Q: What are the two starting sequences?

A: The target, a plasmid stabilization system protein from Verrucomicrobiota: MKPIGVHAEAMEELADAMAFYESRAAGLGIDLQEKVDAAFARIQQSPEAWPPHKRGRFRKFFVERFPYVVFYLELPESILIVAIAHASRRPDYWTRRRVAE

The binder, an antibody Fv numbered sequentially along each chain: VH: EVQLQESGPSLVKPSQTLSLTCSVTGDSVTSLGWSWIRKFPGNKLEYMGYINIDGSTGYHPSLKSRISITRDTSKNQYYLQLNSVTTEDTATYYCASGYGDVWGAGTTVTVSS VL: DIVLTQSPATLSVTPGDSVSLSCRASQSVKYFLHWYQQKSHESPRLLIKYESVRVSGIPSRFSGSGSGTDFTLSINSVETEDFGMYFCQQSYSKIATFGGGTKLEIK

Modelled complex:
Amino acid sequence: MKPIGVHAEAMEELADAMAFYESRAAGLGIDLQEKVDAAFARIQQSPEAWPPHKRGRFRKFFVERFPYVVFYLELPESILIVAIAHASRRPDYWTRRRVAE
Amino acid sequence: EVQLQESGPSLVKPSQTLSLTCSVTGDSVTSLGWSWIRKFPGNKLEYMGYINIDGSTGYHPSLKSRISITRDTSKNQYYLQLNSVTTEDTATYYCASGYGDVWGAGTTVTVSS
Amino acid sequence: DIVLTQSPATLSVTPGDSVSLSCRASQSVKYFLHWYQQKSHESPRLLIKYESVRVSGIPSRFSGSGSGTDFTLSINSVETEDFGMYFCQQSYSKIATFGGGTKLEIK
């Protein structure tokens, strides 16, 4: 299985989301992180199995129970998580991120 | 912006109940989870417990039998009660949002005869 | 209990030096590691959340890194305003715990 890499800006999005949920109730940030980890594991196991995002090379995975979408790209030696986007954000705000990271 | 201010006694006798108030401005006390954190002489920090937006609470296991955190929506305040205090409860007490995003100024409480 | 061990206990430096502060957890806390600064007569201030994410308004000379159990706060080119106490905190459990602190002092 290819290793998962997480874009720095996707990591910031995850941290902000965890902080938001934790500010509402202790442990909700942990619950979010567990569902995101589960999403990463499923992407890693079958990176081709999930819906494509529009006509490009990106695919998407909807996080269970939380309004977040994981956008990723399968590279020759790795899988890059490019965004962890709240469903209400402007579409495609993340598409200009550098992929080689 | 959210601001927090602790108030309460600076001196409490052993075996009494320590009662502290945190006054919240800039947001509703029901919009966020809140916590109480204390700093002992010698700079050791302890996370005492929390109250979530739905009113549910959680407490440090060593304090669980004698601590209570509550809130009053009409006054926009939340509270710490610590029963049966000893000199080992002498500390600076802080109210804070969540795990420690925003902190009050702190209030020093001495437990002494 | 998740125990956080900070080292060194005291770090004496000249302004302009670059330093690293260590926090080690007794078990993995994943990304749930935060760094606070507390200057004399002030409340703690959150610097870095979730291992590596700088809080808005914190100078870029502060950065964090880690590996689930071993965490580092780095200060590139210490300024005179940076002296004080630094604490790590884990929030991987509902009842958070703090490290014992590192005192950053001049000289």

Q: Where is the site?

A: It covers the target's helix from M11 to R24, the loop from A25 to G27, and helical I30, Q33 and D37. Every structure and binding outcome here is computed, not measured. Each variant is compared with the reference, the best design so far.

Q: What about heavy L to F at position 32, with heavy Y to A at position 50?

A: L32 grazes target S23, and Y50 rests on target A26. The pair is predicted to be strongly deleterious. No reliable pose emerges, so contacts cannot explain the loss.

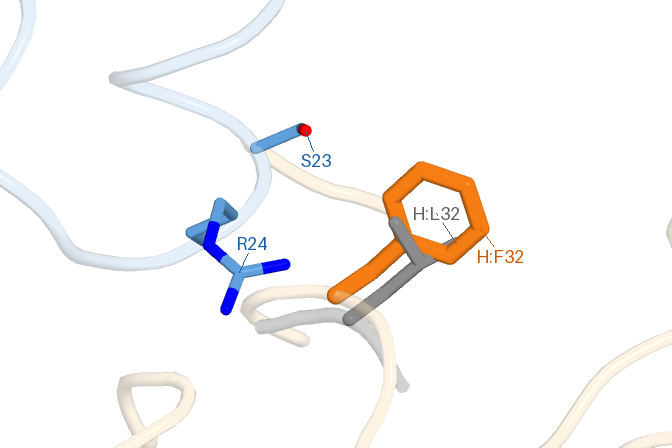
Heavy L32F overlaid on the reference pose near target S23 and R24, with the old side chain gray, the new orange and the target blue. In every panel, a dashed line is a polar contact in that particular model; the text goes by what most predictions agree on, which may be fewer bonds.

Q: And heavy G to N at position 98?

A: G98, in CDR-H3, has no consistent target contact. The variant outperforms in silico and becomes the reference. N98 brushes target E22, S23, A25 and A26, while heavy Y99 gains packing against A19 and S23. The added side chain may fill space beside the helix end.

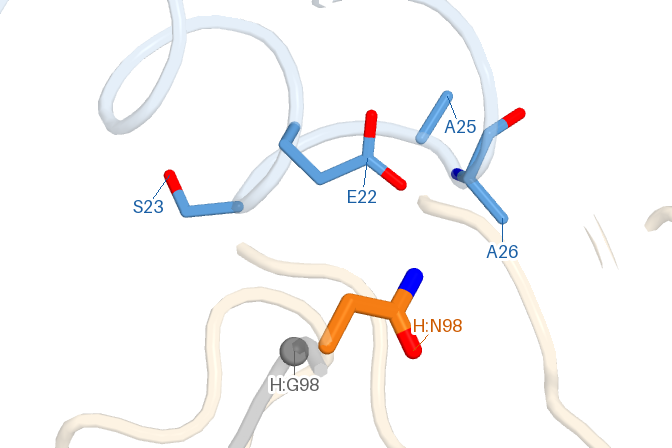
Heavy G98N with target E22, S23, A25 and A26.

Q: Heavy Y to A at position 99, with light Y to I at position 31?

A: Y99 lies against target A19 and S23, Y31 against target M11, M18 and Q33. This scores above the reference, and both changes are kept. A99 retains S23, I31 retains M18, and heavy N98 now packs against S23. Smaller side chains may let the loops settle, though neither change is isolated.

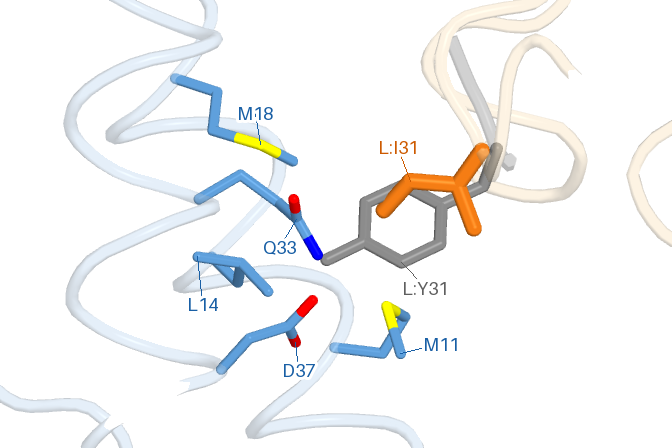
Light Y31I with target M11, M18 and Q33.

Q: Heavy N to R at position 52, plus light K to R at position 30 and F to L at position 32?

A: N52 touches target A25 and hydrogen-bonds to the A26 backbone. K30 forms a salt bridge with target D37, and F32 covers target M18, G29, I30 and Q33. The variant scores far below the reference. Without a dependable pose, the cause stays open.

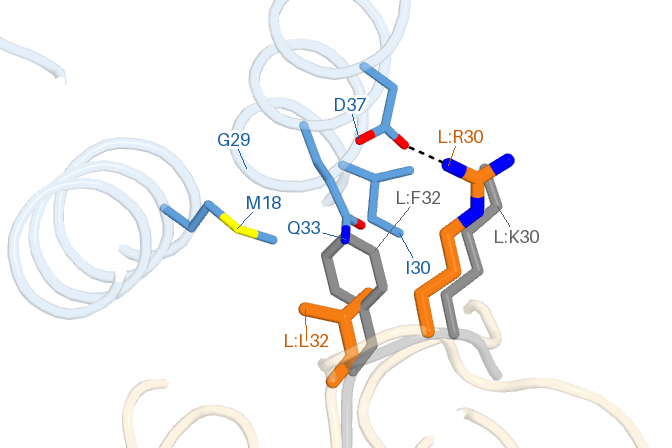
Light F32L and K30R with target M18, I30, Q33 and D37.

Q: Light K to I at position 30, with light Y to F at position 92?

A: K30 pairs with target D37, and Y92 leans on target I30. The variant underperforms badly in silico. Light I30 only skims target Q33, and F92 hardly reaches target I30. Losing the charge pair may contribute, but the effects cannot be separated.

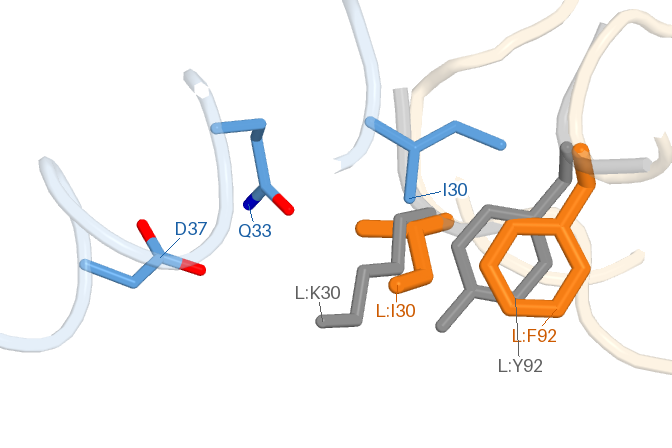
Light K30I and Y92F with target I30, Q33 and D37.

Q: Heavy L to Y at position 32 and N to Y at position 52, with light K to R at position 49?

A: L32 now packs against target S23, and N52 holds target A25 and A26. K49, a framework residue, touches target A15 and pairs with D16. The set is predicted to be strongly deleterious. R49 keeps its contacts, Y32 has no steady partner, and Y52 spreads over target S23 to A26, hydrogen-bonding to E22. However, backbone bonds from heavy G33 to target S23 and heavy I53 to target R24 vanish, with I53 switching to S23. The rings may displace the loops.

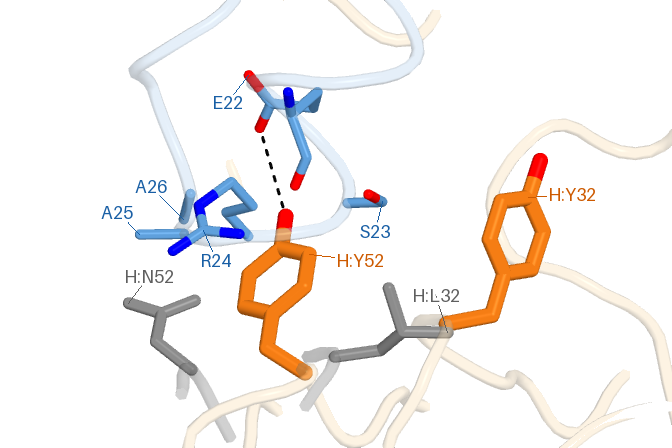
Heavy N52Y and L32Y with target E22 through A26.

Q: Heavy N to F at position 52, with light K to R at position 94?

A: Both original residues contact target A26, N52 through its hydrogen bond. This falls far below the reference, with no trustworthy pose. Bulk at heavy 52 may be poorly tolerated, though it is never tested alone.

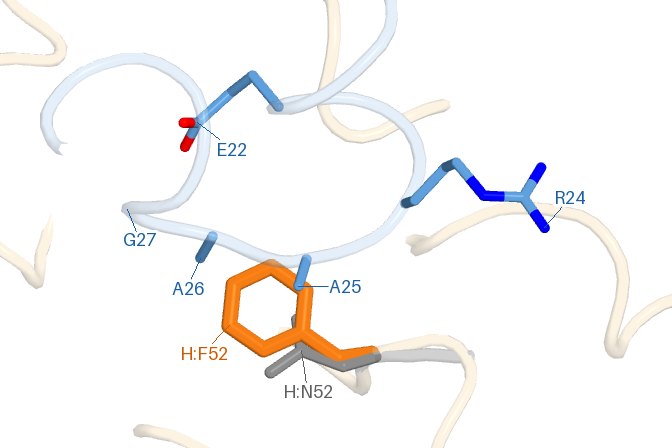
Heavy N52F overlaid on the reference pose near target R24, A25 and A26.

Q: Heavy G to L at position 33, with heavy A to S at position 99?

A: G33 bonds backbone to backbone with target S23, which A99 also touches. The variant underperforms by a wide margin in silico. L33 keeps the bond and packs against target S23, A25 and A26, but S99 loses contact and heavy I53 loses its backbone bond to target R24. Leucine may crowd a snug junction.

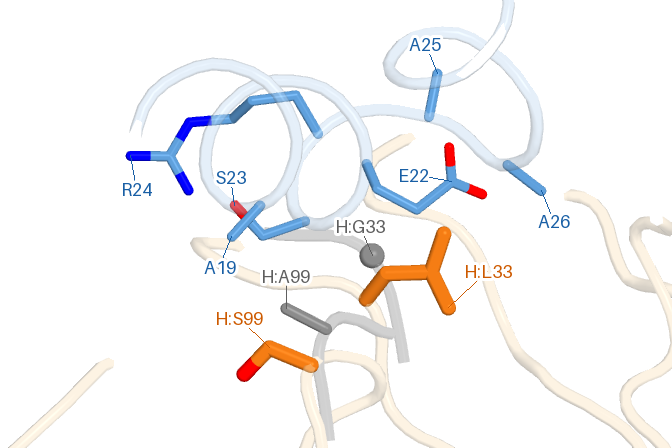
Heavy G33L and A99S with target S23 through A26.

Q: Heavy L to S at position 32, with light Y to S at position 50?

A: L32 sits against target S23. Y50 spans target A15, M18 and A19, hydrogen-bonding to the M18 backbone. The pair scores below the reference. S32 merely grazes target S23 and R24, and S50 packs only against A15, so reduced coverage is a plausible cause.

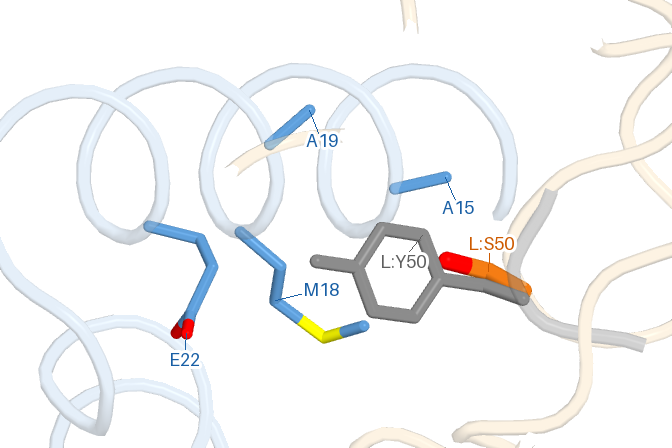
Light Y50S with target A15, M18 and A19.

Q: And light Y to S at position 50 alone?

A: Replacing that same helix-spanning tyrosine is predicted to be deleterious by itself. Again only target A15 remains in contact. Serine is probably too short to cover the nonpolar patch.

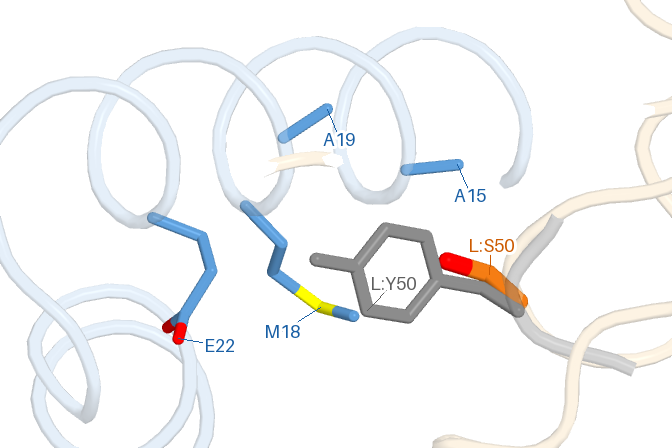
Light Y50S beside target A15, M18, A19 and E22.

Q: In the light chain, F to N at position 32, V to T at position 53 and A to K at position 96?

A: F32 covers target M18, G29, I30 and Q33, V53 touches target M11, E12 and A15, and A96 has no regular partner. The combination is predicted to be beneficial and becomes the reference. N32 hydrogen-bonds to target Q33, T53 keeps E12 and A15, and K96 forms a salt bridge with target E22. The polar pairings may outweigh the lost packing, but no single change can take credit.

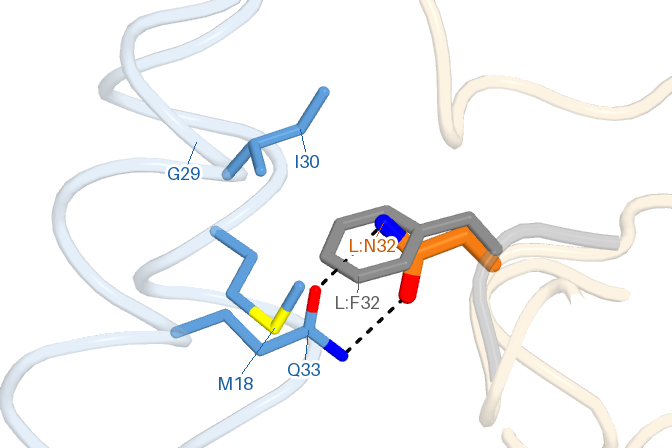
Light F32N with target M18, G29, I30 and Q33.

Q: Light T to W at position 53?

A: T53 rests on target E12 and A15. The variant underperforms in silico. W53 touches the same residues, while light K49 loses its salt bridge to target D16, suggesting that the large ring disturbs its neighbour.

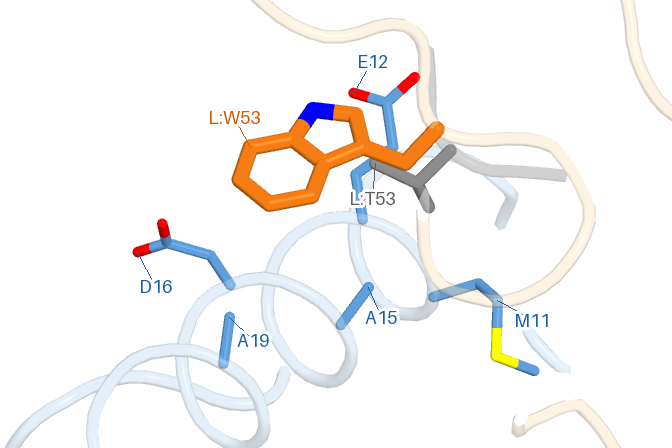
Light T53W with target E12, A15 and D16.

Q: Light N to T at position 32?

A: N32 hydrogen-bonds to target Q33. The change is predicted to be neutral, so N32 stays. T32 packs against target I30 instead, and light K30 and I31 gain packing, which may offset the missing bond.

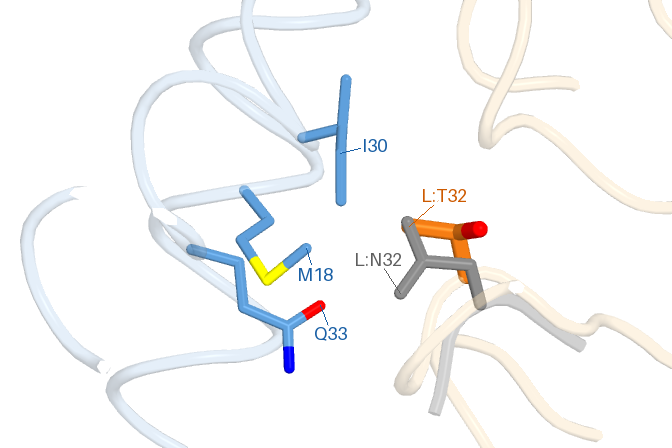
Light N32T with target M18, I30 and Q33.

Q: Heavy L to Q at position 32, with light Y to D at position 92?

A: L32 contacts target S23, while Y92 now only brushes target I30 and Q33. This scores about level with the reference, which stands. Both new residues touch those partners faintly. Light K30 loses its bridge to target D37, so that pairing appears dispensable here.

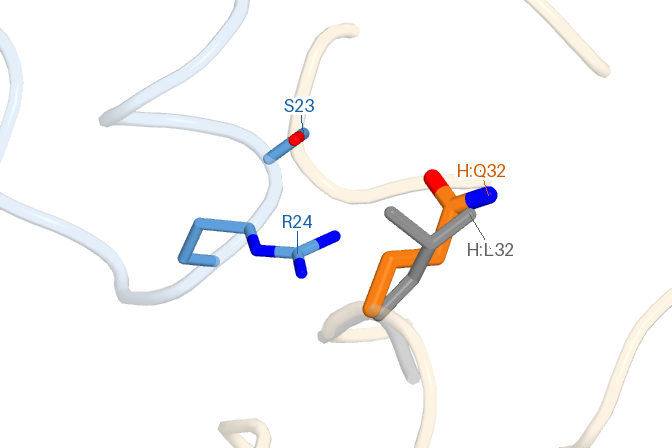
Heavy L32Q with target S23 and R24.

Q: Heavy L to P at position 32, with light Y to K at position 50?

A: L32 meets target S23, and Y50 covers target A15, M18 and A19. The variant scores far below the reference. P32 keeps S23, but K50 misses A19 and light T53 loses target E12. A charge on this nonpolar patch or proline's rigid backbone could be responsible.

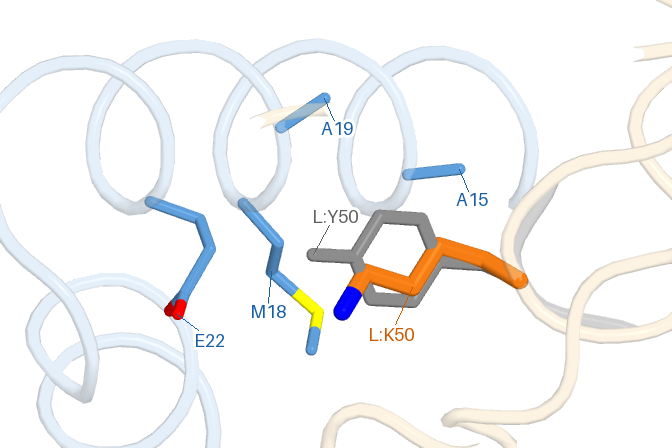
Light Y50K with target A15, M18 and A19.

Q: Light Y to N at position 50?

A: Y50 lies across target A15, M18 and A19. The change is predicted to be deleterious. N50 reaches only A15, and extra packing by light residues 30 to 32 apparently cannot replace the ring.

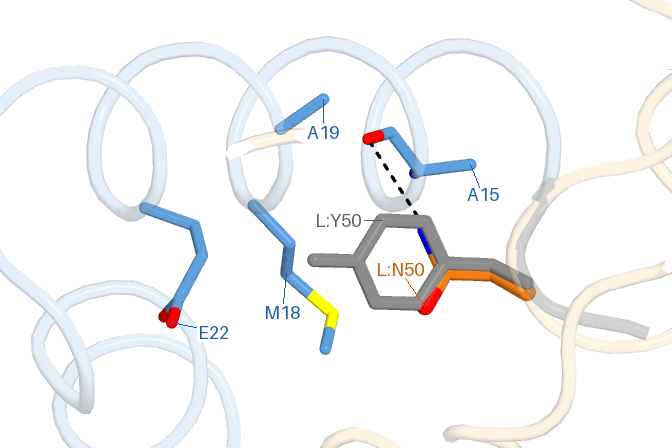
Light Y50N with target A15, M18 and A19.

Q: Heavy Y to R at position 50?

A: This tyrosine sits against target A26. The variant underperforms in silico. R50 still touches A26, but light K94 no longer does, perhaps because the two positive charges repel.

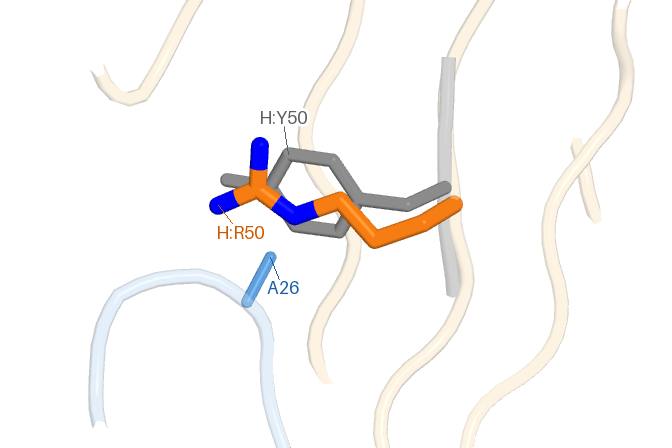
Heavy Y50R with target A26.

Q: Which design is best overall?

A: The one carrying heavy N98 and A99 with light I31, N32, T53 and K96. It scores far above the start, with a confidently predicted interface.

Its sequence: VH: EVQLQESGPSLVKPSQTLSLTCSVTGDSVTSLGWSWIRKFPGNKLEYMGYINIDGSTGYHPSLKSRISITRDTSKNQYYLQLNSVTTEDTATYYCASNAGDVWGAGTTVTVSS VL: DIVLTQSPATLSVTPGDSVSLSCRASQSVKINLHWYQQKSHESPRLLIKYESTRVSGIPSRFSGSGSGTDFTLSINSVETEDFGMYFCQQSYSKIKTFGGGTKLEIK

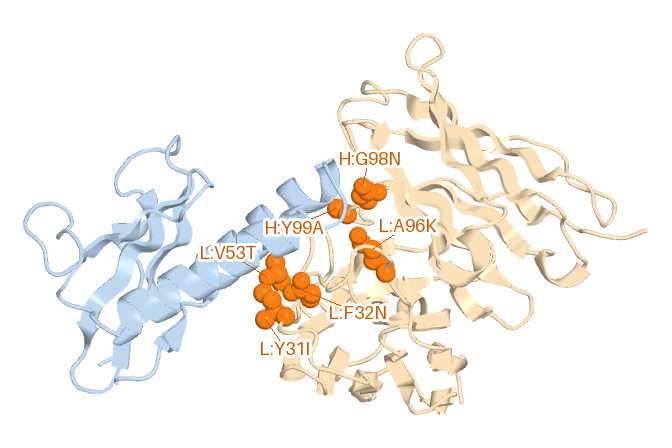
The final complex, with the target pale blue, the binder pale orange and changed side chains as orange spheres.

Q: What does this target want from a binder?

A: The predictions favor tyrosine at light 50 over target A15, M18 and A19, and tyrosine at heavy 50 against target A26. Around target S23 to A26, they favor a close fit, with glycine at heavy 33, asparagine at heavy 52 and 98, and the backbone bond from heavy I53 intact. Lysines at light 49 and 96 complement target D16 and E22, while light 32 accepts asparagine or threonine.

They disfavor small polar residues at light 50, tryptophan at light 53 and arginine at heavy 50. Bulk at heavy 33 or 52 also looks risky, although that evidence comes only from combined changes.